Interviewer: The target is a bacterial Hpt domain-containing protein: MPRVTIDPDLADLVPGYLGNRRADVDRIGAALAVSDFATVRRLGHSMKGTGGGYGFDEITRLGGGIEDAALVTDADTVRALNSELAHYLAVVEVDYGAASVFPDRPS

The starting nanobody, numbered sequentially along its chain, is: QVQLQESGGGLVQAGGSLRLSCAASGSISSIYNMTWYRQAPGKQREWVATMTFRGRKTYASSVEGRFTLSRDNAKNTVYLQMNSLKPEDTAVYYCNLIDVYDFYWGQGTQVTVSS

Backbone model:
């Protein structure tokens, strides 16, 4: 089971963020059905750009892979990565930091 | 899309005060955090303070007790009241908004604290 530790200051945002990524799985599937690789690329790019900022390195990896596959119109790779993303979002467990420590934040 | 505009920077003597503003506009989500970062020349960007969606305020240890966040929800604006300023507070201060979709950055406002 993938387990991710997230900054407690993000606790109010994480459920909505993950919910939007689950909706993106559906959007990617719909875009593939009509060969809309521009939409697939945009959604992959967005996930690549936001995943690491929350602490979801797997979302960054999968988003980047989806973007790259969309650039070369590789529908089979997009579909495989989108299935992997759907599975990750279904099983990921989120912990928030256990101590009241304020570490330096990336920017 | 969200646009952020910082203001309120300037030159001030050590011990002085400034109030920074970060105004958010555009398609603003109902759930977001607003955060201040700063970057001095030749240094990494450092976290300063966060105002969470529910109104919790957290501060870097280097500024706690001297800097205070407040918010005007009607204007989608967060303020950073900076008191007892020190030369080491000299930096470009950046506003950041994090929502359930994306991260947004302002252009920054210069704060210079002379000794």
């Amino acid at each position: 089971m993938p387990r991710v530790t997230i900054d407690p200051d993000l606790a109010d945002l994480v459920p909505g963020y993950l919910g939007n990524r689950r909706a993106d799985v559906d959007r990617i599937g719909a875009a593939l059905a009509v060969s809309d690789f521009a939409t697939v690329r945009r959604l992959g790019h967005s996930m690549k750009g936001t995943g690491g900022g929350y602490g979801f390195d797997e979302i960054t990896r999968l988003g980047g892979g989806i973007e790259d596959a969309a650039l070369v119109t590789d529908a089979d790779t997009v579909r495989a990565l989108n299935s992997e993303l759907a599975h990750y979002l279904a099983v990921v467990e989120v912990d928030y930091g256990a101590a009241s420590v304020f570490p330096d934040r990336p920017s | 899309q969200v646009q952020l505009q910082e203001s309120g920077g300037g030159l001030v003597q050590a011990g002085g005060s400034l109030r920074l503003s970060c105004a958010a506009s555009g398609s603003i989500s109902s759930i977001y955090n607003m955060t201040w970062y700063r970057q001095a020349p030749g240094k990494q960007r450092e976290w300063v303070a966060t105002m969470t969606f529910r109104g919790r305020k957290t501060y870097a240890s280097s500024v706690e007790g001297r800097f205070t966040l407040s918010r005007d929800n009607a204007k989608n604006t967060v303020y950073l009241q900076m008191n007892s300023l020190k030369p080491e507070d000299t930096a470009v201060y950046y506003c950041n908004l994090i929502d359930v979709y994306d991260f947004y950055w302002g252009q920054g406002t210069q704060v210079t604290v002379s000794s």

Designer: Every structure and change in binding here is a prediction, not a measurement.

Interviewer: What do I31D and R56K do together?

Designer: The design is predicted to bind more weakly than the start, which remains our reference, the best design so far. The binder's Ile31 in CDR1 rests against target Leu13, and its Arg56 in CDR2 forms a salt bridge with target Asp9. The variant has no reliable pose, and neither substitution can be blamed alone.

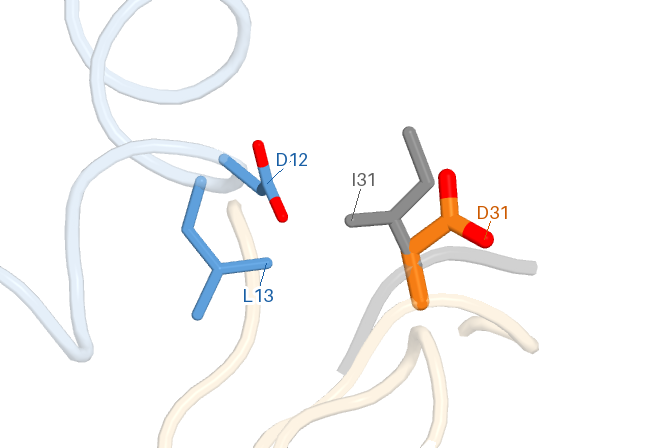
I31D beside target Asp12 and Leu13, with the old side chain gray, the new one orange and target residues blue. The close-ups each come from a single predicted structure, whose polar contacts are dashed; only those that persist from model to model count as bonds in the text.

Interviewer: And Y32D with T58N?

Designer: Predicted binding is much weaker. The binder's Tyr32 in CDR1 only grazes target Leu13, while its Thr58 in CDR2 hydrogen-bonds to target Asp9. Adding negative charge near an acidic patch or disturbing that bond could hurt, but the new contacts are uncertain.

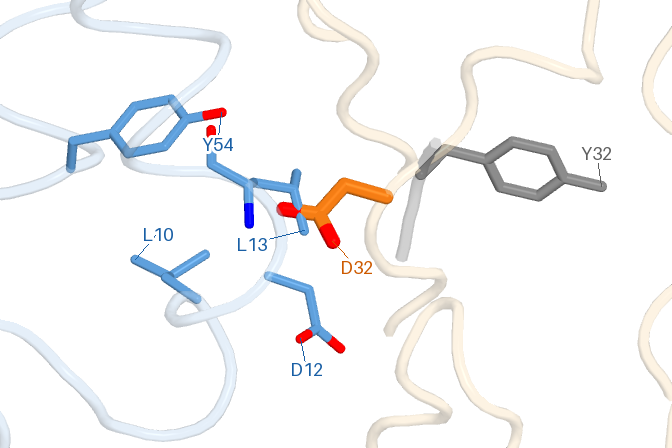
Y32D laid onto the earlier design's pose, with target Leu10, Asp12, Leu13 and Tyr54.

Interviewer: What about I98K in CDR3?

Designer: This design is predicted to bind far more weakly. Binder Ile98 sits against target Leu10, Leu13 and Tyr54, a hydrophobic patch. Losing that fit may be costly in this sequence, though there is no dependable pose to show what lysine does.

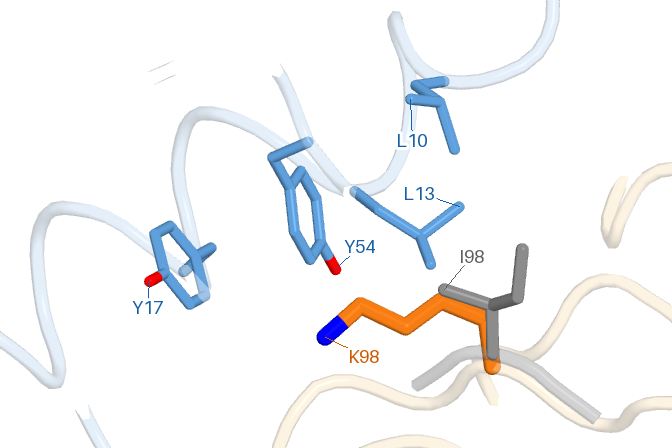
I98K laid onto the earlier design's pose, with target Leu10, Leu13, Tyr17 and Tyr54.

Interviewer: How do F53N and F103L fare?

Designer: The design is predicted to bind more tightly and becomes the reference. In CDR2, Phe53 lies against target Asp12, whereas asparagine just brushes target Leu13. In CDR3, Phe103 covers target Thr50, Gly53 and Tyr54; leucine keeps the glycine contact, and binder Asp102 now meets Thr50. Removing a ring beside a carboxylate may help, as may the smaller leucine, but their effects cannot be separated.

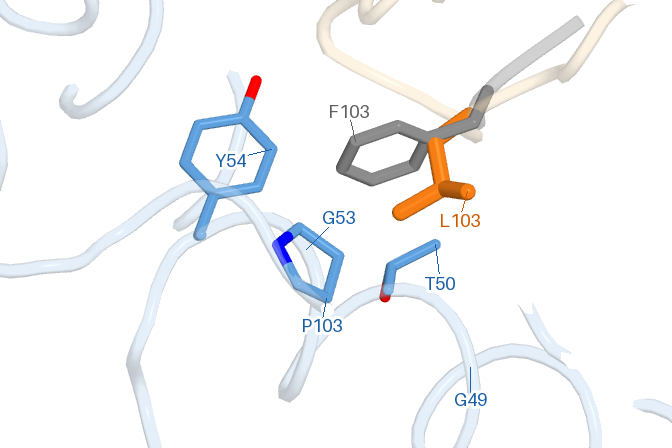
F103L with target Thr50, Gly53 and Tyr54.

Interviewer: With those carried forward, what does D99I do?

Designer: It greatly weakens predicted binding. Asp99 in CDR3 hydrogen-bonds through its backbone to target Tyr54, and the variant cannot be placed with confidence. Isoleucine has the same backbone atoms, so I suspect aspartate supports the loop's shape.

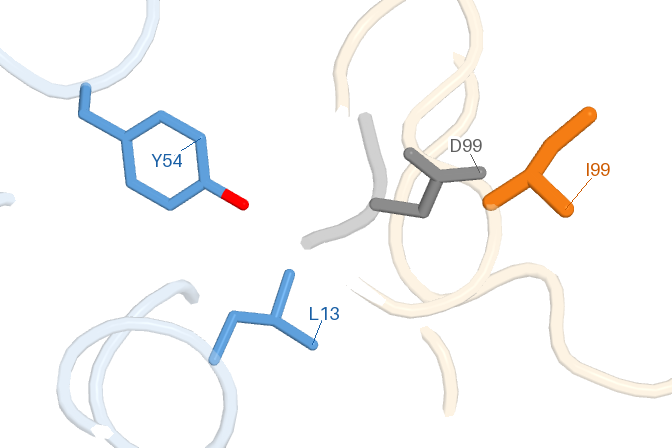
D99I with target Leu13 and Tyr54.

Interviewer: And T58I combined with L103M?

Designer: That design is expected to bind much more weakly. Isoleucine lacks the hydroxyl that binder Thr58 can offer target Asp9, and methionine puts a longer, flexible chain where binder Leu103 meets target Gly53. No trustworthy pose emerges, and either change could be responsible.

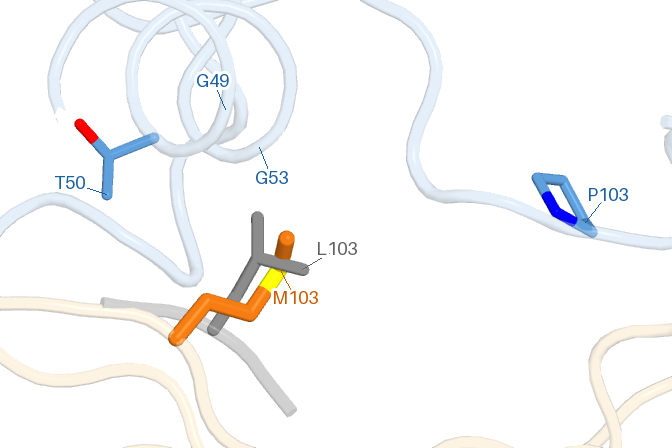
L103M with target Gly49, Thr50, Gly53 and Pro103.

Interviewer: What happens with T35W?

Designer: The nanobody is predicted to bind more weakly. Thr35 in CDR1 has no steady target contact. Tryptophan reaches target Phe102 and Pro103, and binder Ile31 gains target Asp12, but binder Ile98 loses target Leu10. The ring may gain its contacts at the expense of existing packing.

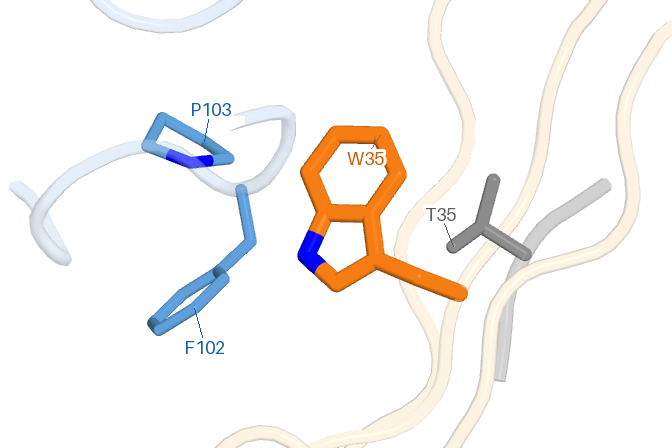
T35W with target Phe102 and Pro103.

Interviewer: How about N33A?

Designer: Modelled binding falls sharply. Asn33 in CDR1 hydrogen-bonds to the backbone of target Asp9, which alanine's methyl group cannot do. The variant finds no convincing pose, suggesting that this bond helps anchor the loop.

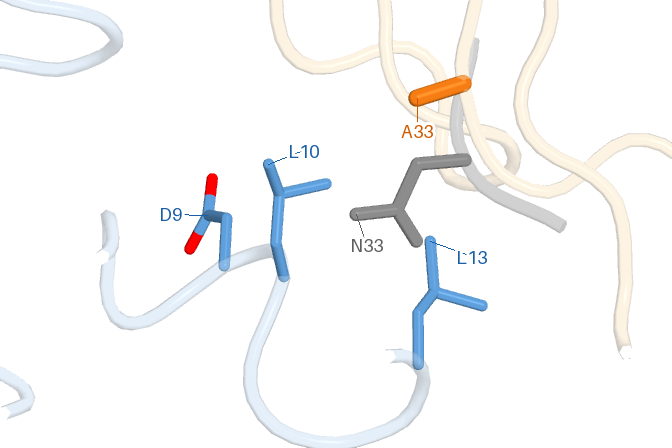
N33A with target Asp9, Leu10 and Leu13.

Interviewer: What of N53I with Y101H?

Designer: They give a design predicted to bind far more weakly. Binder position 53 goes from skimming target Leu13 to pressing on target Asp12, and in CDR3, histidine replaces Tyr101's packing against target Asn20 with a hydrogen bond. A hydrophobic group beside aspartate may be unfavorable, but neither substitution is isolated.

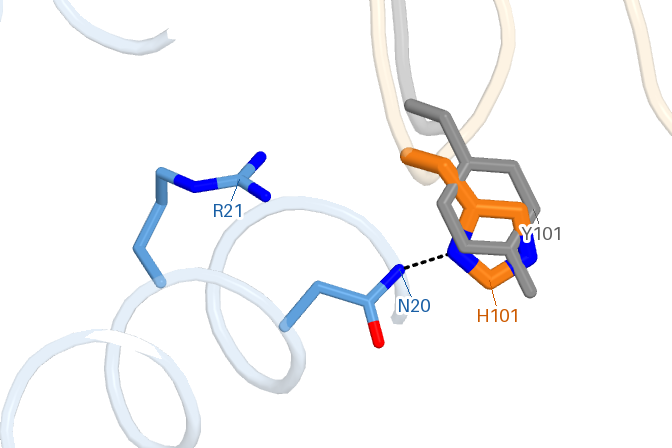
Y101H with target Asn20 and Arg21.

Interviewer: And I98G?

Designer: Much weaker binding is predicted. In this reference, binder Ile98 contacts target Leu10, Gly53 and Tyr54. Glycine removes the side chain and probably loosens the loop, though its pose is too uncertain to interpret.

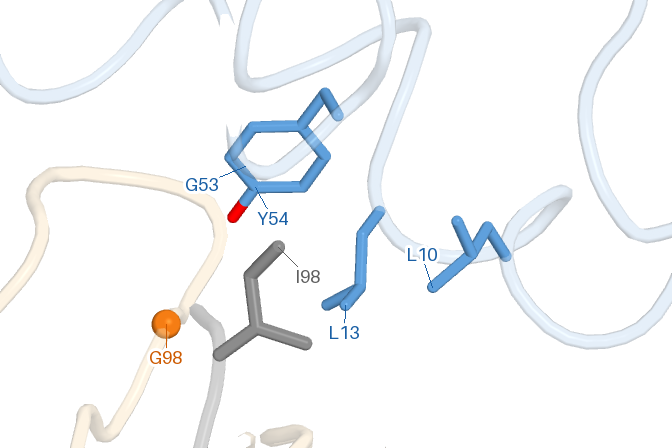
I98G with target Leu10, Leu13, Gly53 and Tyr54.

Interviewer: What does V100F do?

Designer: The design is predicted to bind more weakly. Both side chains at this CDR3 position lie against target Leu13 and Gly16, but the backbone hydrogen bond moves from target Asn20 to Arg21, and binder Asp102 loses target Thr50. The larger ring seems to shift the loop along the helix.

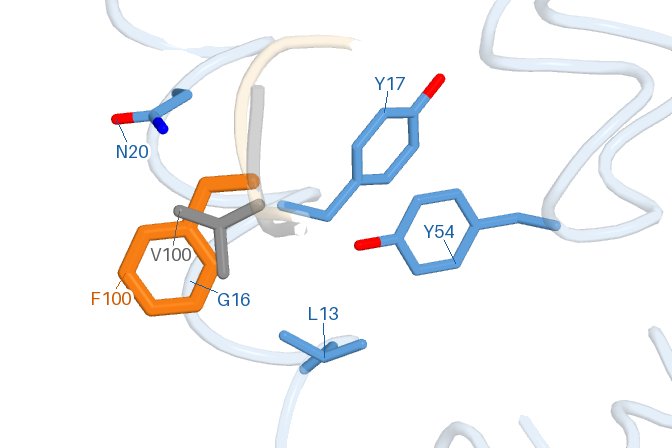
V100F with target Leu13, Gly16, Tyr17 and Asn20.

Interviewer: How does T35F compare with the reference?

Designer: It is predicted to bind far more weakly. Phenylalanine touches target Phe102, where threonine has no lasting contact. As with tryptophan, an aromatic ring seems to fit poorly, though the contacts don't explain why the smaller ring fares worse.

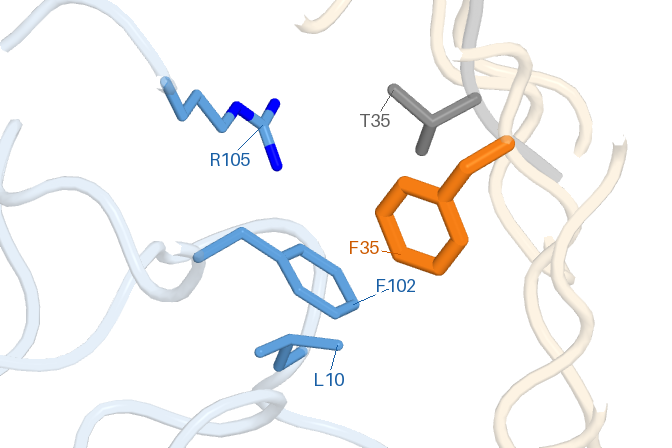
T35F with target Leu10, Phe102 and Arg105.

Interviewer: What about R56S?

Designer: Tighter binding is predicted, making this the reference. Binder Arg56, salt-bridged to target Asp9 at the start, hardly reaches it by this stage, and serine makes no steady contact. In the framework, Trp105 gains target Ser107 while Trp47 loses target Phe102. Removing a long, underused side chain may let the nanobody settle differently.

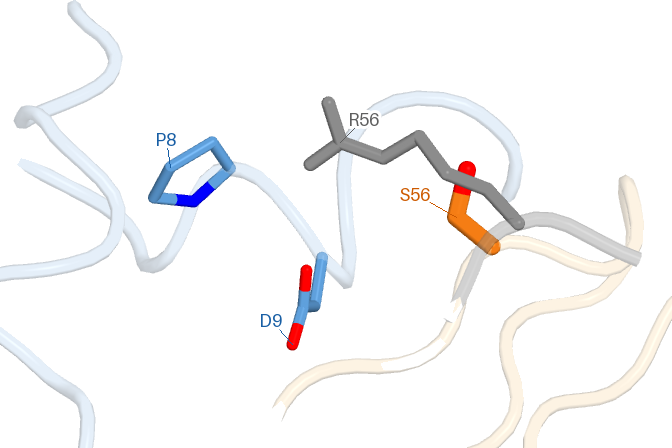
R56S with target Pro8 and Asp9.

Interviewer: Keeping that serine, what does R54K do?

Designer: This design is expected to bind more weakly. Arginine and lysine at this CDR2 position both lie against target Asp12 and form a salt bridge with it, so the contacts don't explain the difference. Arginine's broader charged group may hold the carboxylate better.

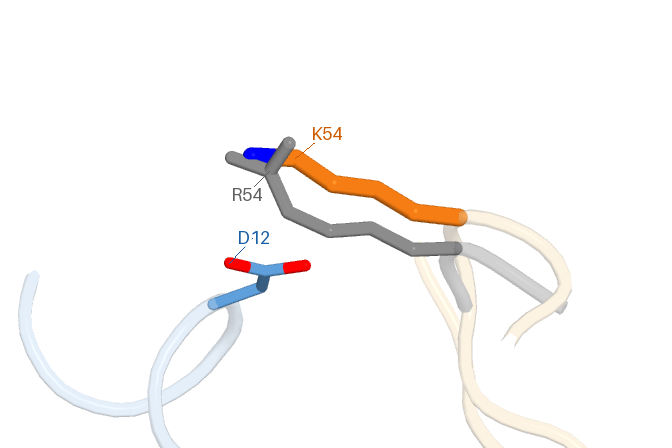
R54K with target Asp12.

Interviewer: And Y32F together with I98T?

Designer: Predicted binding weakens. Either ring at binder position 32 only grazes target Leu13. Binder position 98 keeps target Tyr54 but trades Leu10 and Gly53 for Leu13, while binder Leu103 picks up that glycine. Smaller, polar threonine may cover the patch less well, but the lost tyrosine hydroxyl could also matter.

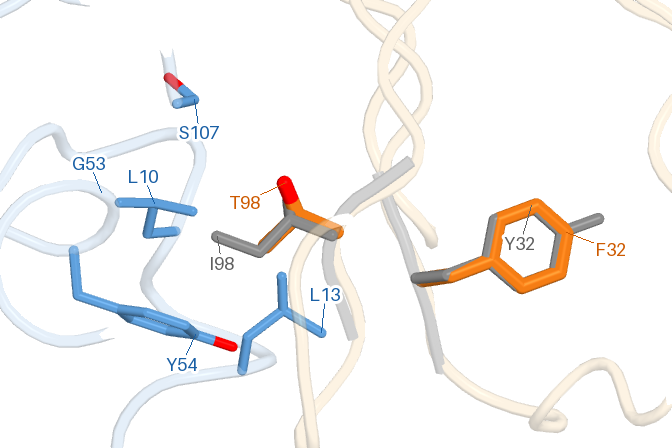
I98T and Y32F with target Leu10, Leu13, Gly53 and Tyr54.

Interviewer: How does Y101N fare?

Designer: It is predicted to bind more weakly. Asparagine hydrogen-bonds to target Asn20 in place of tyrosine's packing, and binder Trp105 loses target Ser107. Along with the histidine design, this suggests that a broad ring serves better here than a hydrogen bond, which must compete with water.

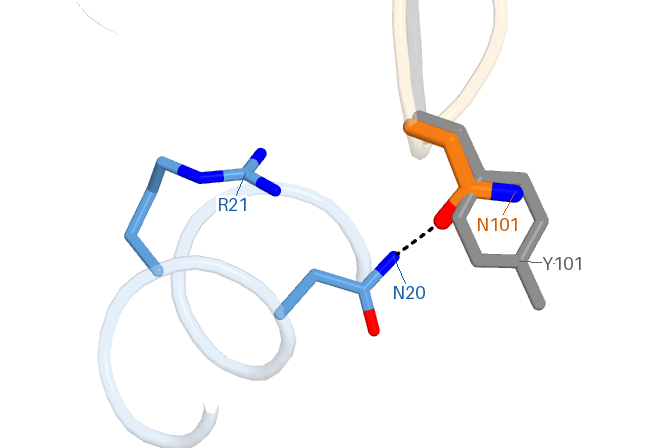
Y101N with target Asn20 and Arg21.

Interviewer: What happens with Y32K?

Designer: Computed binding is much weaker, with no reliable pose. Binder Tyr32's slight contact with target Leu13 hardly explains that. Its ring may instead support the shape of CDR1.

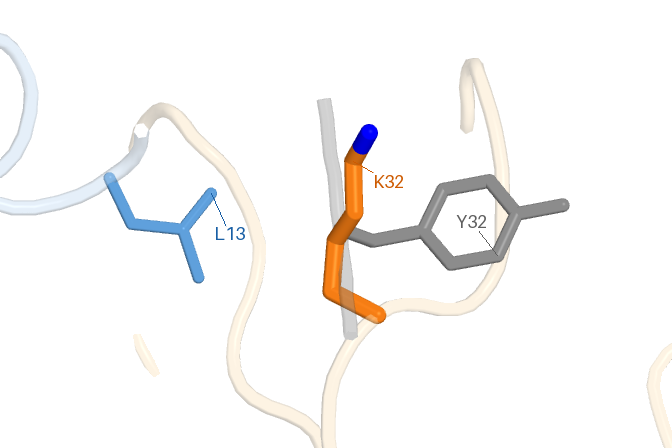
Y32K with target Leu13.

Interviewer: And I98K on the current reference?

Designer: This design is predicted to bind more tightly and becomes the reference. Lysine keeps isoleucine's contacts with target Gly53 and Tyr54, presumably through its hydrocarbon stem, and gives up Leu10. Binder Asp102 gains a backbone hydrogen bond to target Tyr54, and binder Ile31 moves from target Leu13 to Asp12. The same substitution greatly weakens predicted binding in the starting sequence, so its effect depends on some combination of F53N, F103L and R56S.

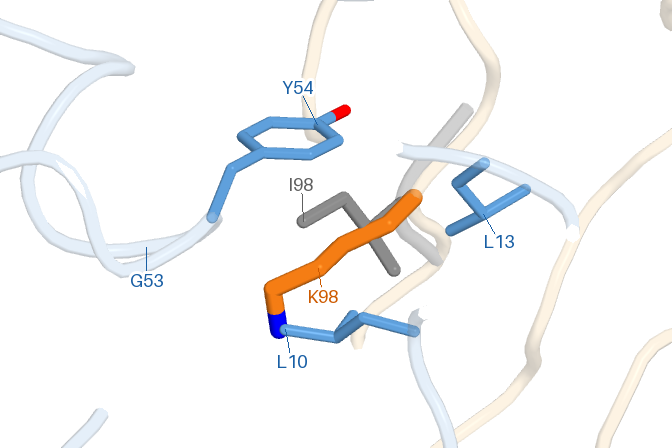
I98K with target Leu10, Leu13, Gly53 and Tyr54.

Interviewer: Which design is best overall?

Designer: The one carrying F53N, R56S, I98K and F103L. It has a confidently modelled interface and is predicted to bind far more tightly than the start: QVQLQESGGGLVQAGGSLRLSCAASGSISSIYNMTWYRQAPGKQREWVATMTNRGSKTYASSVEGRFTLSRDNAKNTVYLQMNSLKPEDTAVYYCNLKDVYDLYWGQGTQVTVSS

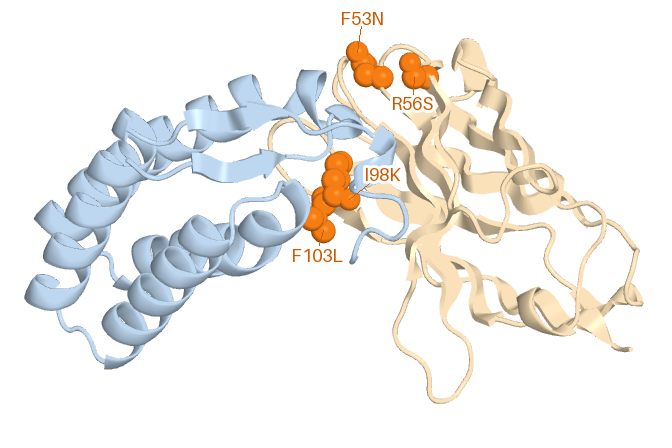
The whole final complex, with the target pale blue, the binder pale orange and side chains that differ from the start as orange spheres.

Interviewer: What does this target want from a binder?

Designer: The predictions favor polar partners for its acidic patch: binder Asn33 and Thr58 hydrogen-bonding to target Asp9, and binder Asn53 and Arg54 engaging target Asp12. In CDR3, they favor compact Val100 against target Leu13 and Gly16, Tyr101's ring against target Asn20, and backbone bonds from Asp99 and Asp102 to target Tyr54, which binder Leu103 also touches. Binder position 98 seems to need a substantial hydrocarbon portion, with lysine preferred only alongside the other retained substitutions. Framework Tyr37, Trp47 and Trp105 hold the target's C-terminal tail in the model, though none is varied.

On the binder, the predictions also favor keeping Tyr32 and having a small serine at 56. They argue against aromatic rings at 35 or 100, glycine at 98, isoleucine at 99, lysine at 54, and giving up the hydrogen bonds to target Asp9.